This site on the target is a chemical patchwork. Short helices and the loops between them offer greasy leucines, valines and alanines, but these are broken up by serines, by several acidic side chains and by an arginine. A binder has to cover the greasy parts without stranding a charge, and meet the charged parts with something that suits them. The target is an SMI1/KNR4 family protein from Comamonadaceae, and the binder is a minibinder of 76 residues. Structures and changes in binding alike are computed here; none has been measured.

Target sequence: MPFDVDDRFIDAAESDLQTRFPSTYRAAMRKRNGGAVSTPDDDWEIHPVADSSDRKRLARTLSSVVSETLVARDWPGFPQGAVAIANNGAGDLLVFMPKGEDLGAEVFAWRHDSQELDQIAADFSALS
Starting binder sequence: MKIFTYTFKKPDKEKKIHRIRVKYPLGHIEDEEYIEEIIEKIIKKYIERYRGLKIVNAIAYIDEKGNLILILELEE

Computed backbone of the complex, before any changes:
């Protein structure tokens, strides 16, 4: 069971990524920082927001949304400005796409091999 | 600035190298032994995440804001 996370760590993640998360994503992550979700086609592991407030939280948040996004941005074909919020363990990612200076609320699946980008949800809360 | 270096294998010049940059805010953590445990756990997570790739090299350091910066090199 994922822990909650303090807003200050979500703020730090936004600062590191130089963007703003959608409000439904922030609200969900505050209460459940990580975990798994299922879509009709796949199961996804949610990338947590890094939380170094204690040893247990740190150990659970090592592969954070910031780190996973930086990793993804180095792969060819990853959409510019996208933020990687989940993976399926097979090279595919769920992403938010940039919308002006912020992130749009829509959730897209980016398929590593085909580099296809398909909207799978209207916002993060539709994945629970 | 303390630098932690890990070498796993000699790189194959004919294979593509992917560099993974990890950034983790440590906050007030300054204990080197604990920081080394954190680095090793992160390395293990990404090795398992990318099992089709072979790890070559890792370098870690703490930036001026107190973030752990880890650079992994993975070979196709």
């Amino acid at each position: 069971m994922p822990f909650d996370v303090d807003d200050r760590f979500i703020d730090a993640a936004e600062s590191d990524l130089q963007t703003r998360f959608p409000s439904t994503y922030r609200a969900a992550m505050r209460k459940r920082n990580g975990g798994a979700v299922s879509t009709p086609d796949d199961d996804w592991e949610i990338h947590p927001v890094a939380d170094s407030s204690d040893r247990k939280r740190l150990a659970r948040t090592l592969s954070s949304v910031v780190s996973e996004t930086l990793v993804a941005r180095d792969w060819p074909g990853f959409p510019q400005g996208a933020v990687a919020i989940a993976n399926n363990g097979a090279g595919d990612l769920l992403v938010f796409m940039p919308k002006g200076e912020d992130l749009g609320a829509e959730v897209f699946a980016w398929r590593h091999d085909s580099q296809e980008l398909d909207q799978i949800a209207a916002d993060f809360s539709a994945l629970s | 600035m303390k630098i932690f270096t890990y070498t796993f294998k000699k790189p194959d010049k004919e294979k593509k190298i992917h560099r993974i940059r990890v950034k983790y805010p440590l906050g007030h953590i300054e204990d080197e032994e604990y920081i080394e445990e954190i680095i090793e756990k992160i390395i293990k997570k990404y090795i398992e995440r990318y099992r089709g790739l072979k790890i070559v090299n890792a370098i870690a350091y703490i930036d001026e804001k107190g973030n752990l910066i880890l650079i992994l090199e993975l070979e196709e």

The starting binder uses two elements. Strand 2 carries H18, I20, V22, K23, Y24 and P25, and helix 1 carries Y34, I38, K41, I42, Y46 and R49. Y50 and L53 follow in a loop. Each mutant below is compared with the reference, the best design so far, which at first is the starting design. Once an edit is named, pause and guess how it fares.

## Mutant 1: H18F

The edit is at the start of the binding stretch of strand 2. In the reference, binder H18 rests against the target's W75.

Assessed for binding to the target, the H18F mutant is predicted to bind less strongly than the reference, so H18 stays. The model settles on no trustworthy pose, and the new contacts are unknown. One aromatic ring replaces another, so size is an unlikely cause; the loss of histidine's polarity may matter.

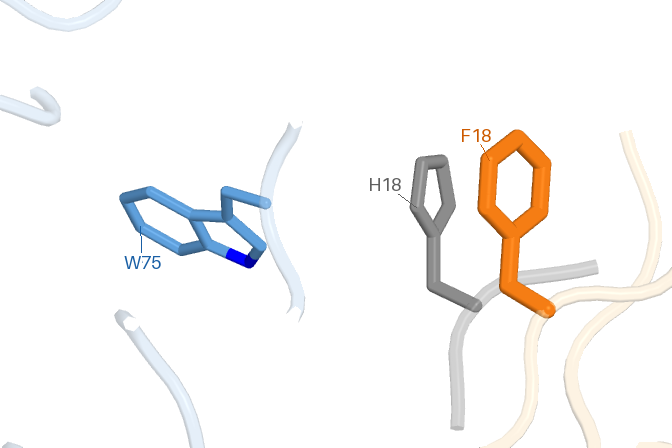
Close-up of H18F, with the old side chain in gray, the new one in orange and the target's W75 in blue. These views use one predicted model apiece and draw its polar contacts as dashes; the text counts only contacts that most of the models share.

## Mutant 2: Y34I

Binder Y34 sits at the start of helix 1, with its ring against the target's R55. The edit puts a branched, greasy isoleucine there.

The predicted affinity of the Y34I mutant probably sinks below that of the reference, which keeps its tyrosine. No clear arrangement emerges at the interface. A likely reason is that arginine pairs well with an aromatic ring, and isoleucine has none.

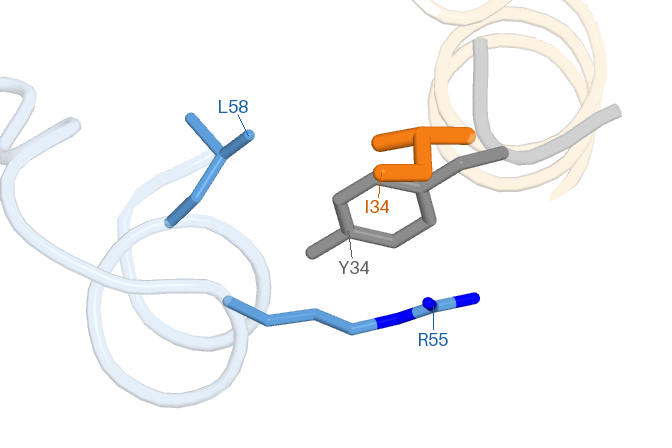
Close-up of Y34I beside the target's R55 and L58.

## Mutant 3: Y24K + E37Y

Two edits come together. Binder Y24, on strand 2, lies among the target's A50, L58, T61 and L62, and hydrogen-bonds to T61 and to the backbone of D51. Binder E37, on helix 1, has no steady contact with the target.

With Y24K + E37Y, the binder likely ranks below the reference in predicted binding, and neither edit is kept. The pose is too uncertain to read. Lysine would bring a charge into a largely greasy pocket, which may be the trouble, but the pair can't be separated here.

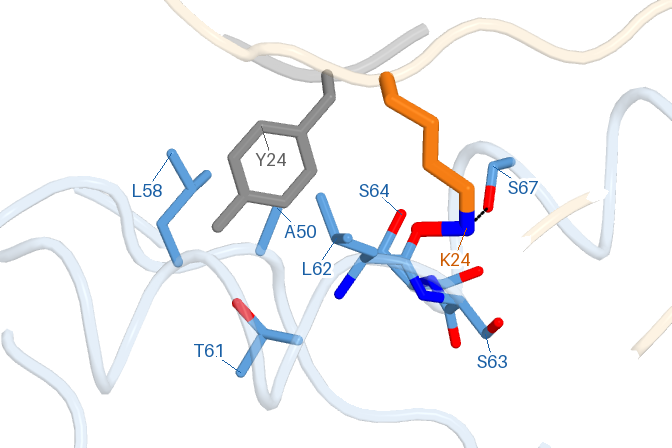
Close-up of Y24K with the target's A50, L58, T61 and L62 among the residues drawn.

## Mutant 4: R49S

Binder R49 is near the end of helix 1. It forms a salt bridge with the target's E68 and also lies against N87. The edit replaces it with a small, uncharged serine.

R49S likely disfavors complex formation, according to the prediction, and R49 remains in the reference. The mutant's own contacts can't be stated with confidence. Serine has no charge to offer E68, which is probably the main loss.

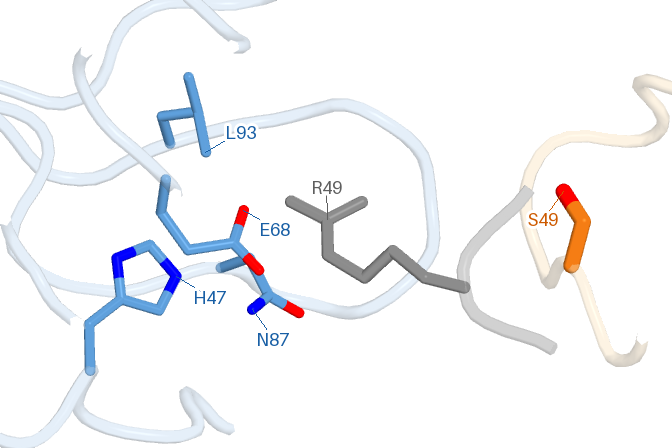
Close-up of R49S, the mutant laid onto the earlier design's pose, with the target's E68 and N87 among the residues drawn.

## Mutant 5: I29V

Binder I29 lies in the loop between strand 2 and helix 1, where it only grazes the target's L58. The edit trims it to valine, which is just as greasy but slightly smaller.

When binding to the target is assessed, the I29V mutant is predicted to bind less strongly than the reference, and I29 is retained. The modelled pose is again unreliable. So light a contact doesn't really explain the result.

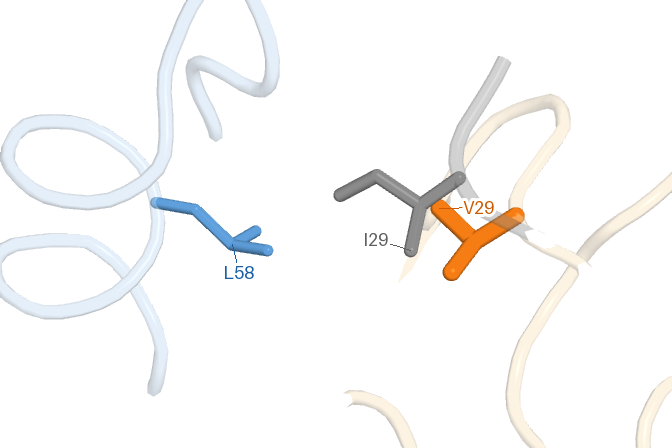
Close-up of I29V beside the target's L58.

## Mutant 6: L26V + G27L

Both edits fall in the loop just after strand 2. Binder L26 and G27 each brush against the target's S52. One edit shortens a greasy side chain, and the other gives a side chain to a residue that had none.

The affinity of this double mutant is predicted to fall, probably below that of the reference, so the loop keeps L26 and G27. No dependable contacts can be listed. Glycine often allows loop shapes that leucine doesn't, so G27L may strain the turn, though the effects of the two edits remain entangled.

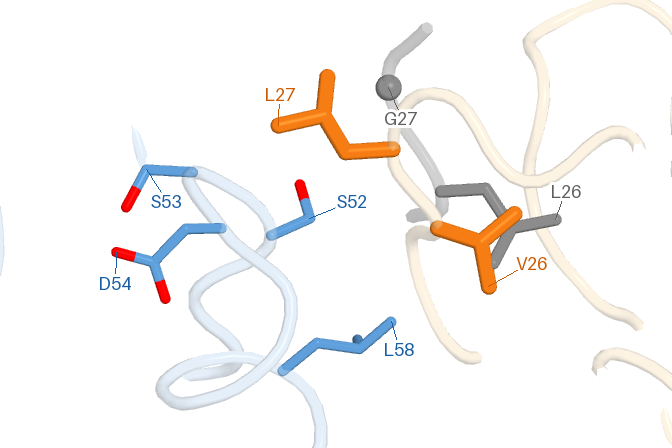
Close-up of L26V and G27L, with the target's S52, S53, D54 and L58.

## Mutant 7: R21E + Y34W

Binder R21, on strand 2, skims the target's S67, L70, V71 and D74; the edit reverses its charge. Binder Y34, on helix 1, rests on the target's R55; the edit gives it a larger aromatic ring.

With R21E + Y34W, the binder likely ranks below the reference by predicted binding, and both original residues stay. The new interface isn't resolved. Glutamate near the acidic D74 could cause repulsion, but the test doesn't show how much each edit contributes.

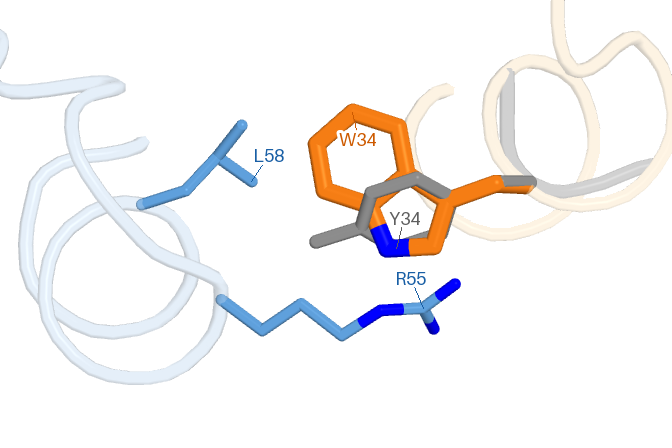
Close-up of Y34W, the mutant laid onto the earlier design's pose, with the target's R55 and L58.

## Mutant 8: R19H + Y34E

Binder R19, on strand 2, lightly touches the target's D74. Y34 is as before, against R55. The edits put histidine at 19 and an acidic glutamate at 34.

R19H + Y34E likely disfavors complex formation, again as a prediction, and the reference is unchanged. The model gives no firm pose. Glutamate's charge should attract R55, so charge alone doesn't account for the result; the missing aromatic ring might, but R19H changes at the same time.

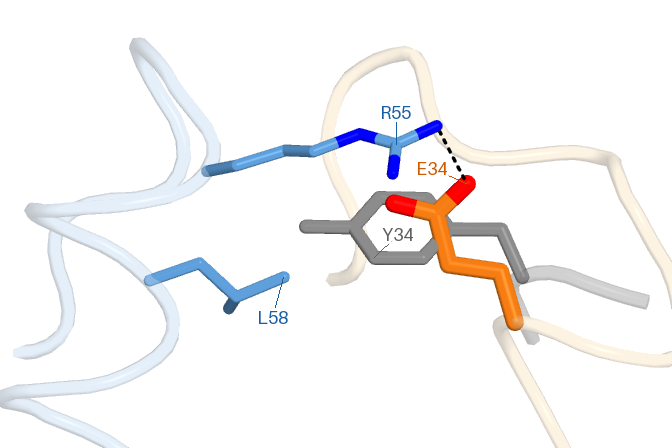
Close-up of Y34E with the target's R55 and L58.

## Mutant 9: R49I

Binder R49 is edited again, this time to a greasy isoleucine. In the reference it still bridges to the target's E68 and touches N87.

Assessed for binding to the target, the R49I mutant is predicted to bind less strongly than the reference, which holds on to R49. Its contacts remain unclear. Isoleucine has more bulk than serine but still no positive charge, which suggests that the charge facing E68 is what counts.

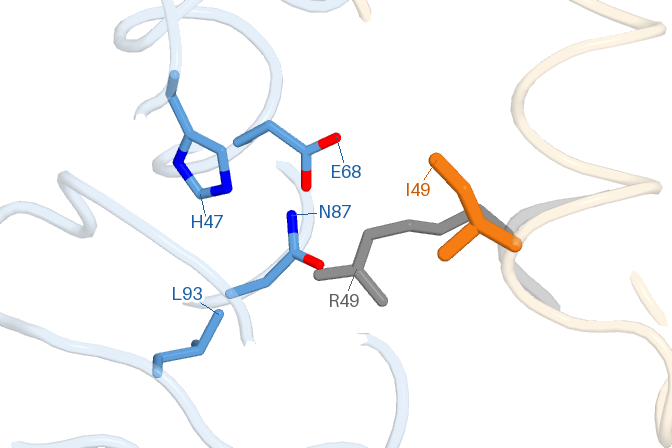
Close-up of R49I, the mutant laid onto the earlier design's pose, with the target's E68 and N87 among the residues drawn.

## Mutant 10: E37Y + I42V

Both edits are on helix 1. Binder E37 has no steady partner on the target, while binder I42 presses on the target's L62. One edit introduces an aromatic ring, and the other trims a greasy side chain.

The affinity of the pair probably sinks below that of the reference, by prediction, and neither edit carries forward. The pose can't be trusted in detail. Valine would fill less space beside L62, a modest loss at most, and the contacts don't show which edit matters.

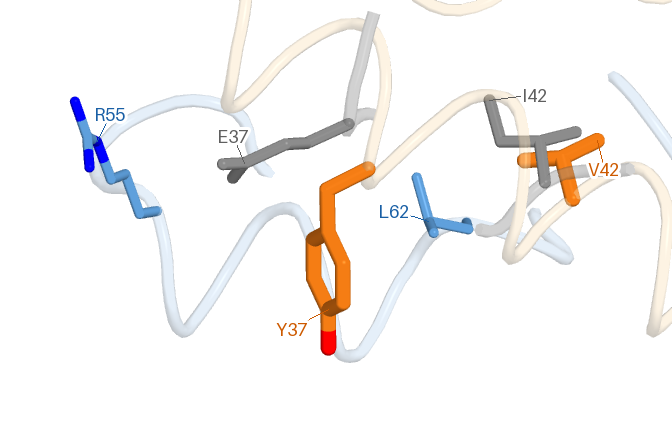
Close-up of I42V and E37Y with the target's R55 and L62.

## Mutant 11: P25Q + L26F

Binder P25 ends the contact stretch of strand 2. It lies against the target's A50, and its backbone hydrogen-bonds to S52. L26, next along, grazes S52. The edits are to a polar glutamine and a larger, aromatic phenylalanine.

With P25Q + L26F, the binder likely ranks below the reference in the predictions, and P25 and L26 stay. What replaces the old contacts is unknown. Glutamine is more flexible and more polar than proline, which may suit A50 less well, but the two edits can't be told apart.

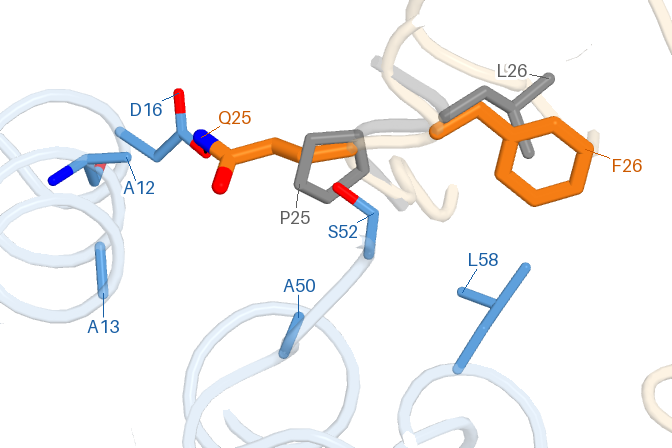
Close-up of P25Q and L26F, with the target's A50, S52 and L58 among the residues drawn.

## Mutant 12: K23F + Y34F

Binder K23, on strand 2, forms a salt bridge with the target's D16, and its backbone hydrogen-bonds to S67. Binder Y34 rests on R55. Both become phenylalanine.

K23F + Y34F likely favors complex formation, as modelled, so both edits carry forward into a new reference. F23 now lies against the target's D16, V66 and L70, and F34 against R55 and L58. Elsewhere, binder D31 comes up against R55, while R49 leaves N87. A greasy ring plausibly suits V66 and L70 better than a charged chain, even at the cost of the salt bridge. The gain belongs to the pair.

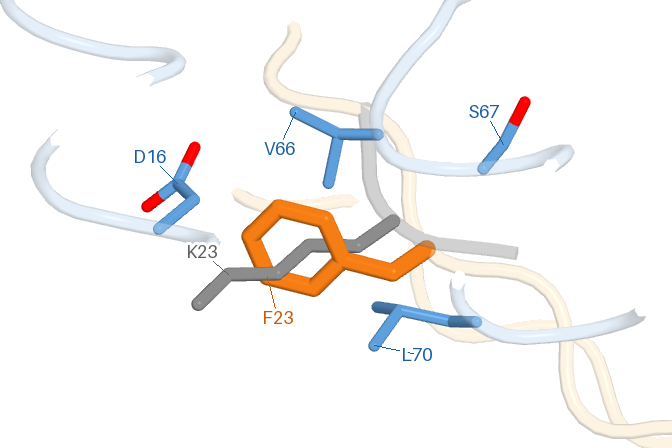
Close-up of K23F with the target's D16, V66, S67 and L70.

## Mutant 13: I38Y

Binder I38, one turn along helix 1 from F34, now sits against the target's L58, A59 and L62. The edit swaps it for a larger side chain that is both aromatic and polar.

When binding to the target is assessed, the I38Y mutant is predicted to bind more strongly than the reference, and it takes over that role. Y38 keeps its contact with L58 and L62 and adds a hydrogen bond to the backbone of L58. Binder Y24 gives up A50 and L58 and moves onto S67. Tyrosine probably helps by joining greasy contact to a polar one, and here a single edit earns the credit.

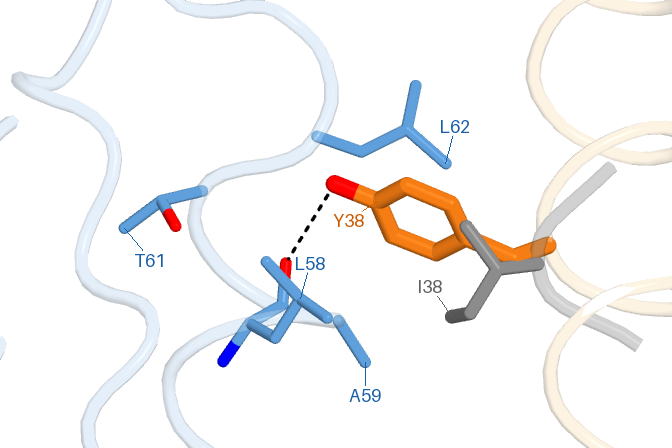
Close-up of I38Y with the target's L58, A59, T61 and L62.

## Mutant 14: F23W + Y24W

The edits are to neighbors on strand 2. Binder F23 covers the target's D16, V66 and L70, and binder Y24 touches S67. Both become tryptophan, the largest aromatic residue.

The predicted affinity of this mutant probably rises above that of the reference, and both tryptophans are kept in the next one. W23 hydrogen-bonds to D16 while still covering D16 and L70. W24 hydrogen-bonds to the backbone of L62 and stays on S67. Tryptophan offers a broad greasy surface that can also hydrogen-bond, a fair match for this mixed patch, though the gain is shared between the edits.

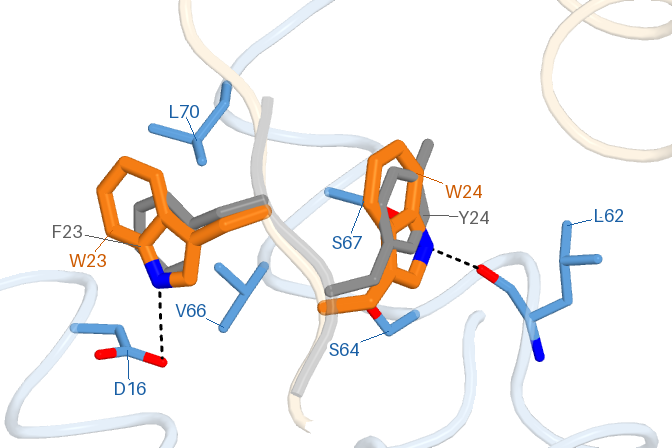
Close-up of F23W and Y24W, with the target's D16, L62, S67 and L70 among the residues drawn.

## Mutant 15: H18F + Y50Q

In this reference, binder H18 hydrogen-bonds to the target's D74, and binder Y50, in the loop after helix 1, lies on V71. The edits are to a purely greasy ring and to a polar, non-aromatic chain.

With H18F + Y50Q, the binder likely ranks below the reference, on the computed evidence, and H18 and Y50 remain. This time the pose is readable: neither new residue holds a steady contact, and binder F34 loses A59. Phenylalanine can't replace the hydrogen bond to D74, which probably contributes.

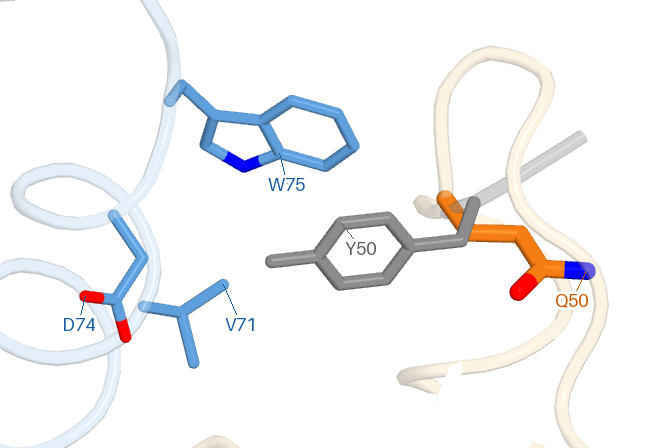
Close-up of Y50Q with the target's V71, D74 and W75.

## Mutant 16: D31E + Y50Q

Binder D31, in the loop before helix 1, now forms a salt bridge with the target's R55. Y50 still lies on V71. D31E keeps the charge on a longer chain, and Y50Q removes the ring.

D31E + Y50Q likely disfavors complex formation, and the predicted drop is large; neither edit is kept. The model finds no reliable pose. Because the charge at 31 is preserved, the longer chain may fit R55 poorly, but the loss of the ring at 50 could equally be involved.

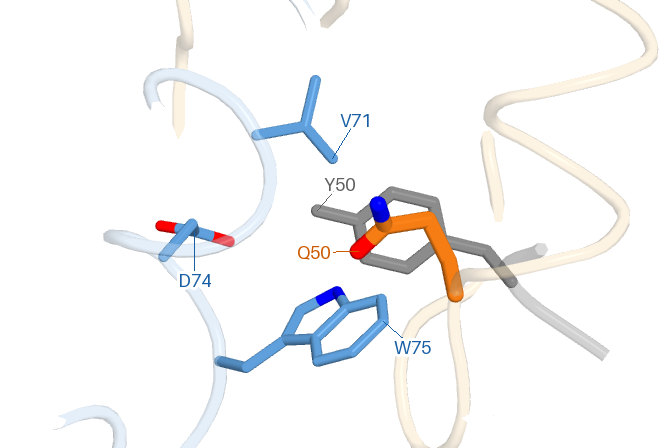
Close-up of Y50Q, the mutant laid onto the earlier design's pose, with the target's V71, D74 and W75.

## Mutant 17: F34L + K41R

Both edits are on helix 1. Binder F34 lies against the target's R55, L58 and A59, and binder K41 against L62. Leucine is greasy but not aromatic, and arginine keeps lysine's positive charge.

Assessed for binding to the target, this mutant is predicted to bind far less strongly than the reference, so F34 and K41 stay. No settled interface can be described. The missing ring beside R55 is a reasonable suspect, with K41R as a confounder.

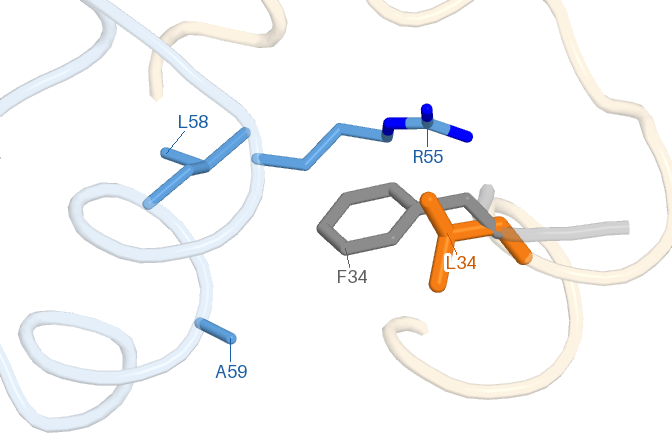
Close-up of F34L, the mutant laid onto the earlier design's pose, with the target's R55, L58 and A59.

## Mutant 18: H18F

The phenylalanine edit at 18 returns, alone, on the current reference, where binder H18 hydrogen-bonds to the target's D74.

The predicted affinity probably sinks far below that of the reference, and H18 is kept. F18 finds no steady contact. Nearby, I20 leaves D74, W23 loses its hydrogen bond to D16, and P25 leaves S52. With nothing else edited, the loss traces to this position, and most simply to histidine's polar partnership with D74.

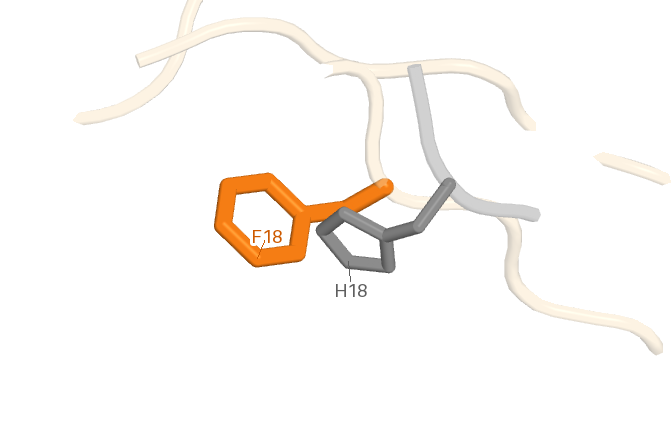
Close-up of H18F, the old binder laid onto the new pose, with no target residue close enough to be drawn.

## The best design

The best design is mutant 14. Relative to the start it carries K23W, Y24W, Y34F and I38Y, and it is predicted to bind far more strongly.

Final binder sequence: MKIFTYTFKKPDKEKKIHRIRVWWPLGHIEDEEFIEEYIEKIIKKYIERYRGLKIVNAIAYIDEKGNLILILELEE

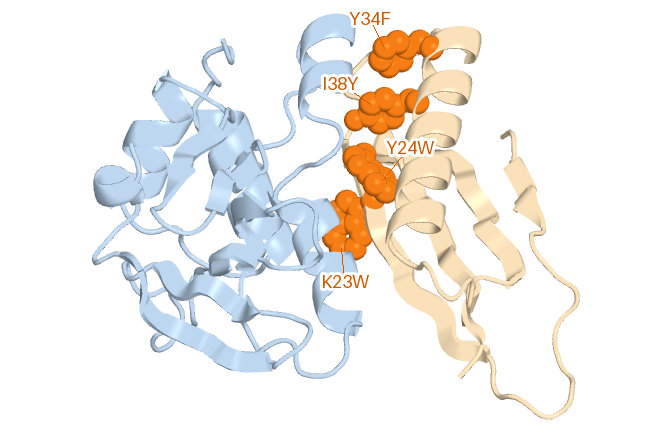
The whole final complex, with the target in pale blue, the binder in pale orange and the side chains that differ from the start as orange spheres.

## What this target wants from a binder

The predictions favor broad aromatic side chains on strand 2, at binder positions 23 and 24, facing the target's D16, L70, S67 and L62. Tryptophan does best at both, though those edits arrived together, and lysine at 24 fared poorly only alongside another edit. Position 18 favors histidine, which can hydrogen-bond to D74; phenylalanine lost ground there even as the only edit.

On helix 1, position 34 favors a phenylalanine ring against R55 and L58. Isoleucine did worse alone, while leucine, glutamate and tryptophan did worse only in pairs, so those cases are less certain. Position 38 favors tyrosine, which combines greasy contact with a hydrogen bond to the backbone of L58, and this gain came from a single edit. Position 49 needs a positive charge for E68, since both serine and isoleucine were predicted to weaken binding. K45, never edited, also pairs with E68 in the final design.

In the loops, keep isoleucine at 29, although the reason is unclear. Aspartate at 31 and tyrosine at 50 look worth keeping for R55 and V71, but their replacements were tested only in combination.

What to avoid follows from this: don't strip the charge that faces E68, don't put a purely greasy ring at 18, and don't give up the aromatic ring beside R55. Edits at 19, 21, 25, 26, 27, 37, 41 and 42 appeared only in pairs that lost ground, so the predictions favor leaving those positions alone until each is tested singly.